Editing a nanobody against a Marivivens monooxygenase

The target is an antibiotic biosynthesis monooxygenase from Marivivens, or possibly one domain of it: MYKFIISIDCLPGTRGKILERAPEAQAATRAEEGCIQYDFFACTDKPDRLVFVETGVDQAAHDFHMEQQHTKDFIAYHEQFNEKLVFETINVASGE

The starting nanobody has 122 residues: QVQLVESGGGLVQAGGSLRLSCAASGRTFNIYLSGWFRQAPGKERDIVAAIHTWLGIIYYADSVKGRFTISRDNAKNTVYLQMNSLKPEDTAVYYCNAKVWDPERGIQTTSWGQGTQVTVSS

In silico complex, binder last:
């Protein structure tokens, strides 16, 4: 299982441009066999900040996700509006 | 650190052409996405075109498709915007930007140029 948290500080006034496409991105990604979670969250008190959480069954599922045209199109679209992005890999403890 | 300098703006008649340049200097190694935005008076800065070199994707706003072409010269660290069939509606300050990736920290930052004015007269 993999889990990523992606935190984005958007260019002023642009979070809405990303969020208007988020339902389409969520629907397409959640339809992928190995997808467990693909959710966007808007920060309640920072109007230019959003987070999305990406969880899948294994590396093969992530590789498949990254190869999809809908994924490439959405990444190319939203990254134009990022002032700063922080990508975090979440290590899920298993049999510590 | 990455610095960007735009050039090539000016006054042109409708139907004419201009070529904008965005020269990058400094720590250009990790630039993975370059883009052009424009801002008309009283409007927000809006996307024109982008080139994502790591994904191999080029994006154009619908209003410029078929008229504008983005390209990159890696040897010169320079991104171009060829603007053909210009319309008065294309009048704006054009800005380039670059997205820089730091894989060790997992952080992307954005550098902006100063802007170059494009004025299209009817």
């Amino acid at each position: 299982m993999y889990k990523f948290i992606i935190s984005i500080d958007c260019l002023p006034g642009t979070r809405g441009k990303i969020l208007e496409r988020a339902p389409e991105a969520q629907a397409a990604t959640r339809a992928e066999e190995g997808c467990i979670q693909y959710d966007f969250f808007a920060c309640t008190d920072k109007p230019d900040r959003l987070v999305f959480v990406e969880t899948g069954v294994d590396q093969a599922a992530h590789d498949f996700h990254m190869e999809q045209q809908h994924t490439k199109d959405f990444i190319a679209y939203h990254e134009q509006f990022n002032e700063k992005l922080v990508f975090e890999t979440i290590n899920v403890a298993s049999g510590e | 650190q990455v610095q960007l300098v735009e050039s090539g703006g000016g006054l042109v008649q409708a139907g004419g052409s201009l070529r904008l340049s965005c020269a990058a200097s400094g720590r250009t190694f990790n630039i993975y996405l370059s883009g052009w935005f424009r801002q008309a008076p009283g409007k927000e800065r809006d996307i024109v075109a982008a080139i994502h070199t790591w994904l191999g994707i080029i994006y154009y706003a619908d209003s410029v498709k078929g008229r504008f072409t983005i390209s990159r010269d890696n040897a010169k660290n320079t991104v171009y915007l060829q603007m053909n069939s210009l319309k008065p509606e294309d009048t704006a300050v054009y800005y380039c930007n670059a997205k820089v990736w730091d894989p060790e920290r997992g952080i992307q930052t954005t550098s902006w140029g100063q802007g170059t004015q494009v004025t299209v007269s009817s």

The site spans a helical stretch of the target from Gln69 to Phe81, the loop residue Asn82 and a strand from Glu83 to Phe87, with Leu11 nearby. The binder's CDR1 and CDR2 loops face the helix, CDR3 pairs with the strand, and framework residues also join the interface. Numbering is sequential along each chain and follows no antibody scheme.

All structures are modeled, and every verdict on binding is a prediction drawn from them rather than a measurement. Each design is compared with the parent sequence, meaning the best one so far.

What does Y32L do in CDR1? It is predicted to leave binding about the same. The binder's Tyr32 rests against the target's Glu79, whereas leucine finds no lasting partner. Elsewhere, binder Gln108 gains a hydrogen bond to target Asn82. The ring's contact appears dispensable, and the parent sequence stays as it is.

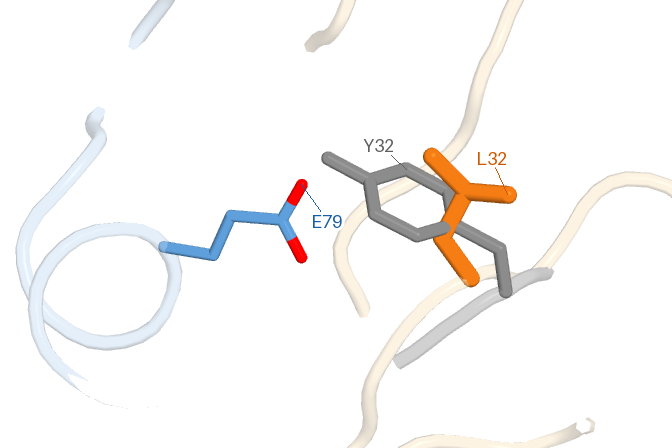
Y32L is shown beside Glu79, with the old side chain in gray, the new one in orange and the target in blue. Throughout, dashed lines are the polar contacts of just the one model drawn; a bond that most other predictions lack is treated as absent in the text.

How does I57Y fare in CDR2? It is predicted to weaken binding and is not kept. The binder's Ile57 lies against Lys72 and Ala76 on the target helix, but the tyrosine design has no reliable placement. The larger ring may fit poorly there, though there are no new contacts to confirm this.

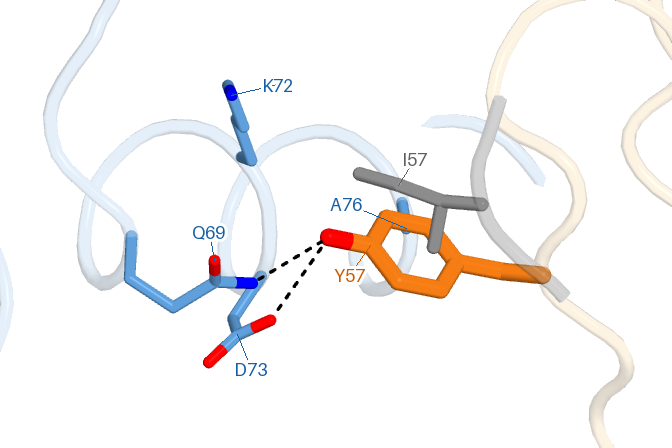
I57Y is shown with the target's Gln69, Lys72, Asp73 and Ala76.

What follows from W101F in CDR3? The edit is computed to be highly unfavorable and is dropped. The binder's Trp101 meets the target's Phe87, and with phenylalanine the complex cannot be modeled with confidence. Being aromatic seems insufficient here, perhaps because the broader indole supports both the contact and the loop's shape.

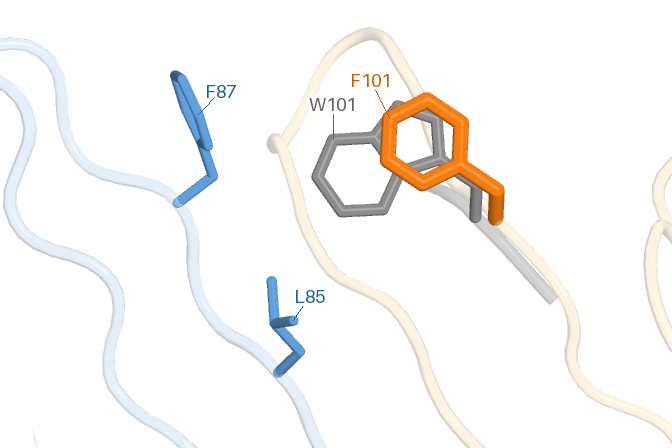
W101F appears next to the target's Leu85 and Phe87.

What happens when L33T and Q108K come together? The pair is predicted to be tolerated, with no clear gain. The binder's Thr33 only grazes target Glu79, which Leu33 leans on. Binder Lys108 keeps glutamine's packing and backbone hydrogen bond with target Leu85, and adds packing and a salt bridge with Glu79. A loss may offset a gain, but the effects cannot be separated, and neither edit is kept.

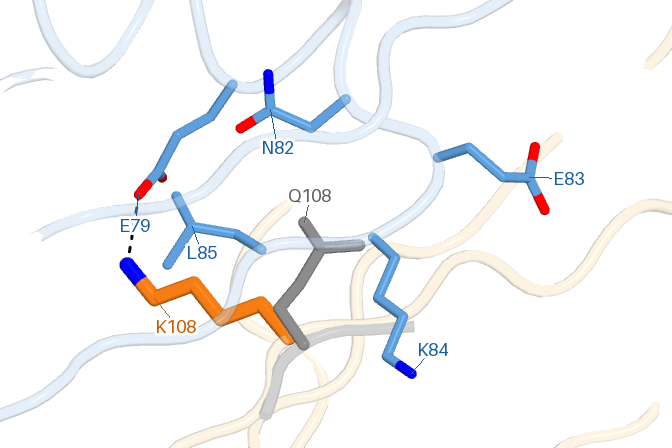
Q108K is drawn with the target's Glu79 and Asn82 through Leu85.

What does Y32T do? It is predicted to strengthen binding greatly, and this design becomes the parent sequence. Where tyrosine simply rests on target Glu79, the binder's Thr32 makes a hydrogen bond to it. Binder Lys99 and Gln108 also come into contact with Glu79, the latter adding a hydrogen bond. Gln108 gives up its packing on target Leu85, and binder Trp112 loses its hydrogen bond to target Glu83. Since leucine at position 32 changes little, the benefit probably comes from a short side chain that places a hydroxyl by the carboxylate.

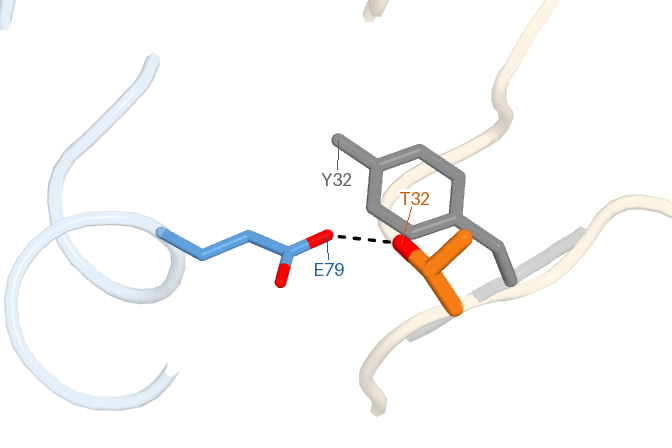
Y32T is shown beside the target's Glu79.

How does A50R fare in CDR2? It is predicted to be severely damaging and is discarded. The binder's Ala50 sits against target Gln80, and arginine leaves the complex without a dependable arrangement. A long, charged side chain may find no room where a methyl group fits.

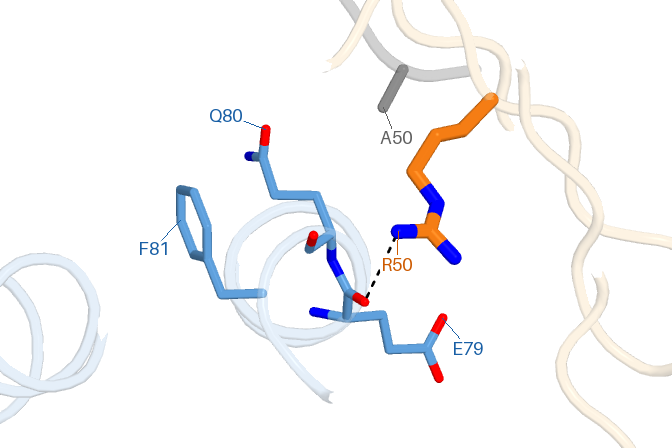
A50R appears with the target's Glu79, Gln80 and Phe81.

What is the effect of Q108L in CDR3? It is computed to be highly favorable and joins the parent sequence. The binder loses glutamine's hydrogen bonds to target Glu79 and Asn82. Its Leu108 still touches Glu79 and keeps the backbone bond to target Leu85, while now also nestling against that residue. Elsewhere, binder Leu55 gains contact with target Ile75, and binder Trp101 loses contact with Leu85. Nonpolar packing is plausibly worth more here than hydrogen bonds that must compete with water.

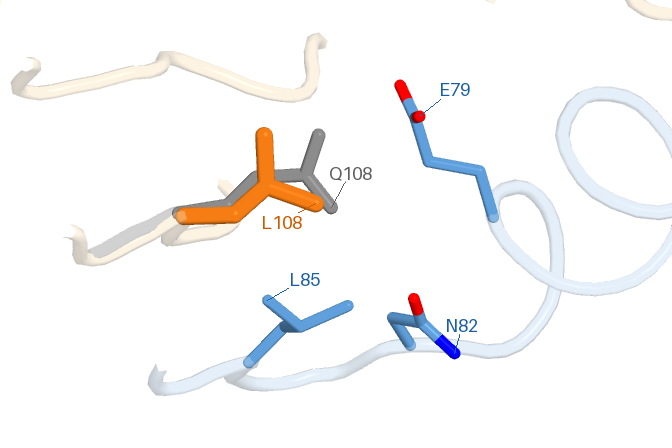
Q108L is drawn among the target's Glu79, Asn82 and Leu85.

What comes of combining S34V and Y59L? The pair is predicted to be advantageous, and both edits are carried forward. Binder position 34 has no persistent target contact as either serine or valine. In CDR2, Leu59 retains tyrosine's contact with target Gln80 and also reaches Ala76. Leucine may fit the helix better, and valine may support the nanobody's own fold, but neither can be credited alone.

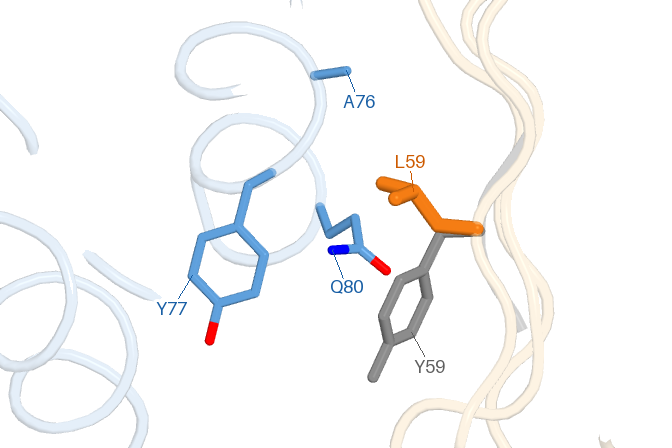
Y59L is shown with the target's Ala76, Tyr77 and Gln80.

And L33M together with L108Y? This design is predicted to weaken binding sharply, so neither edit stays. The binder's Met33 adds target Ala76 to leucine's contacts with Glu79 and Gln80. Binder Tyr108 keeps the packing and backbone bond with target Leu85 but lets go of Glu79, which binder Lys99 now touches. The binder's Ala50 and Leu59 both lose target Gln80. The new side chains may shift the fit along the helix, though either edit could be responsible.

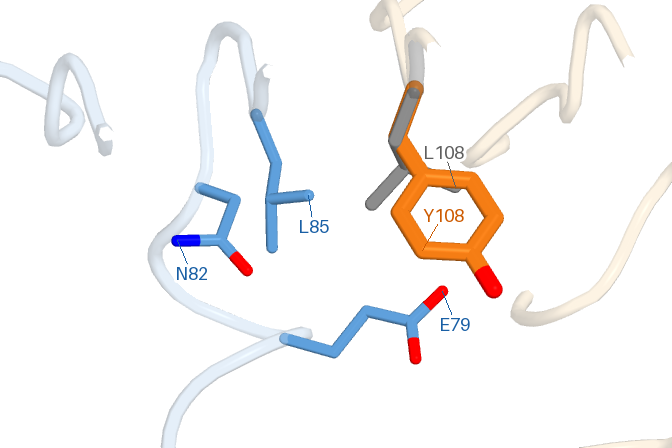
L108Y appears beside the target's Glu79, Asn82 and Leu85.

What does K99S do in CDR3? It is computed to be strongly unfavorable and is set aside. The binder's Lys99 lies along target Gln80 and donates a hydrogen bond to the backbone of Asn82. The serine design yields no trustworthy model of the complex, possibly because serine is too short to do either job.

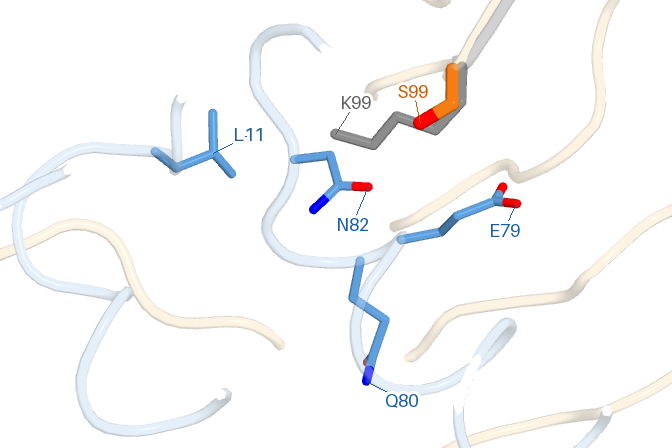
K99S is overlaid on the parent sequence's pose, near the target's Leu11, Glu79, Gln80 and Asn82.

How does H52Y fare in CDR2? It is predicted to be very damaging and is not adopted. The binder's His52 touches target Ala76 and hydrogen-bonds to Glu79. Tyrosine still touches Ala76 but bonds to that residue's backbone instead. Binder Thr32 also loses its bond to Glu79, and binder Leu33 parts from Glu79 and Gln80. Binder Lys99 gains a bond to the Glu79 backbone, and binder Ile107 meets target Val86. These gains apparently cannot replace the network around the carboxylate, which the larger ring may pry apart.

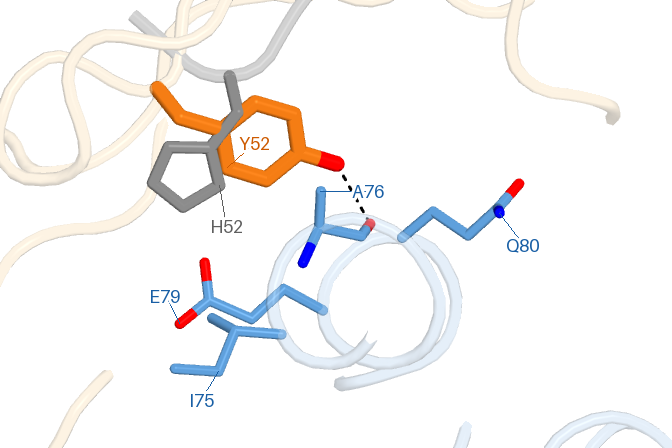
H52Y is drawn with the target's Ile75, Ala76, Glu79 and Gln80.

What about I107L in CDR3? It is computed to be about neutral, and the parent sequence stands. Both side chains lie against the target's Lys84, suggesting that this contact is indifferent to where the chain branches.

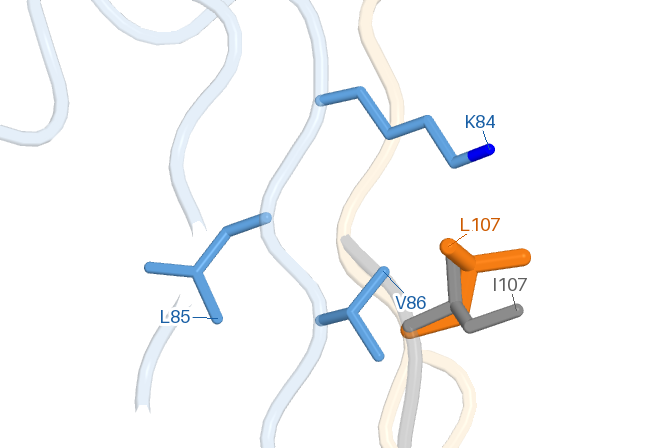
I107L is shown along the target's Lys84, Leu85 and Val86.

What happens next door with G106D? Predicted binding is essentially unchanged, so glycine stays. The binder's Asp106 preserves the backbone hydrogen bond with target Phe87 and adds packing against it, while binder Trp101 loses its own contact with Phe87. One contact seems to substitute for the other.

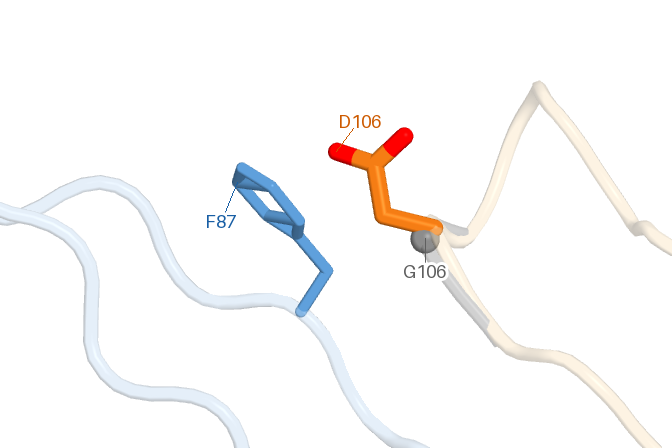
G106D appears beside the target's Phe87.

What is the effect of K99P? It is predicted to weaken binding greatly and is rejected. No convincing bound arrangement emerges. Proline probably cannot reproduce lysine's reach to target Gln80 and the Asn82 backbone, and it may also distort CDR3. The similar result with serine suggests that losing lysine is enough to explain the cost.

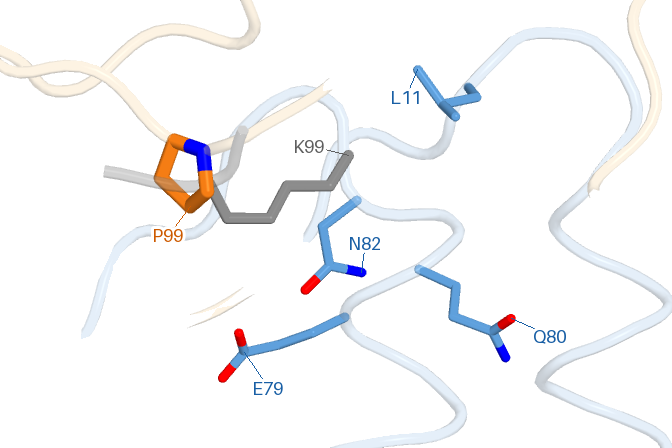
K99P is overlaid on the parent sequence's pose, with the target's Leu11, Glu79, Gln80 and Asn82.

How does G106F fare? It is predicted to be tolerated without benefit and is not kept. Like aspartate, the binder's Phe106 retains glycine's backbone bond and touches target Phe87, while binder Trp101 loses that contact. Such different residues behaving alike suggests that this position works mainly through its backbone.

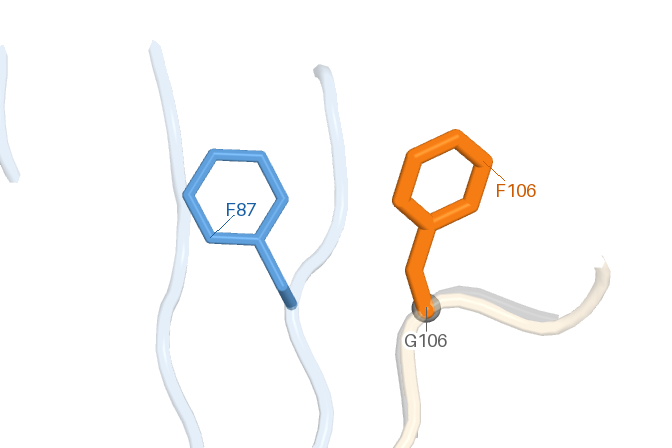
G106F is drawn next to the target's Phe87.

What does L33D do in CDR1? It is computed to be very unfavorable, and leucine stays. The binder's Leu33 lies across target Glu79 and Gln80, whereas the aspartate design cannot be placed reliably. Lost packing and repulsion from the negatively charged Glu79 are likely causes.

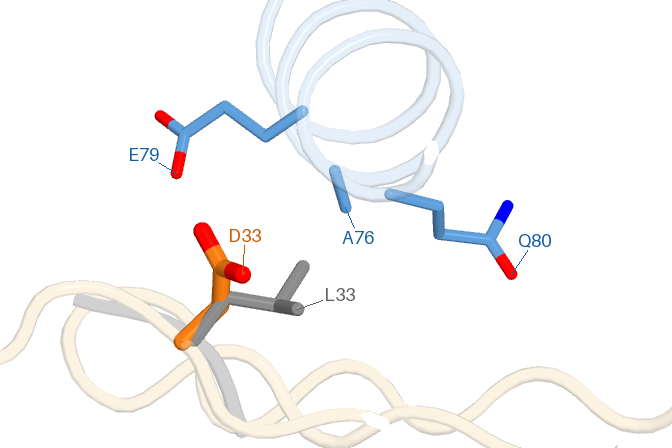
L33D is overlaid on the parent sequence's pose, near the target's Ala76, Glu79 and Gln80.

Which design is best overall? It carries Y32T, S34V, Y59L and Q108L, has a confidently modeled interface, and is predicted to bind far better than the starting nanobody: QVQLVESGGGLVQAGGSLRLSCAASGRTFNITLVGWFRQAPGKERDIVAAIHTWLGIILYADSVKGRFTISRDNAKNTVYLQMNSLKPEDTAVYYCNAKVWDPERGILTTSWGQGTQVTVSS

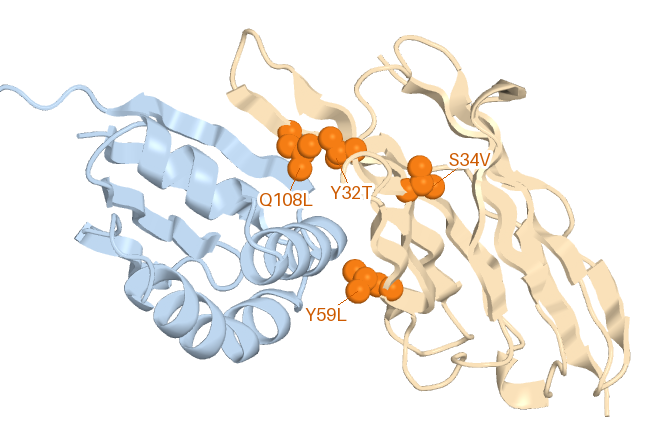
The final complex shows the target in pale blue and the binder in pale orange, with side chains that differ from the start as orange spheres.

What does this target want from a binder? Around the target's Glu79, the predictions favor compact hydrogen-bonding partners, the binder's Thr32 and His52, beside a nonpolar Leu33. Along the helix, they favor a small Ala50, an aliphatic Ile57 and a long Lys99 that reaches the target's Asn82 backbone. Binder Leu59 and Val34 are supported only as a pair.

At the target strand, the favored design keeps backbone hydrogen bonds from binder positions 106, 108 and 110, with Leu108 against target Leu85 and Trp101 against target Phe87. Binder positions 106 and 107 accept the replacements tried. The predictions argue against bulky replacements at binder positions 50, 52 and 57, a smaller ring at 101, shortening Lys99, pairing Met33 with Tyr108, and putting a negative charge at 33.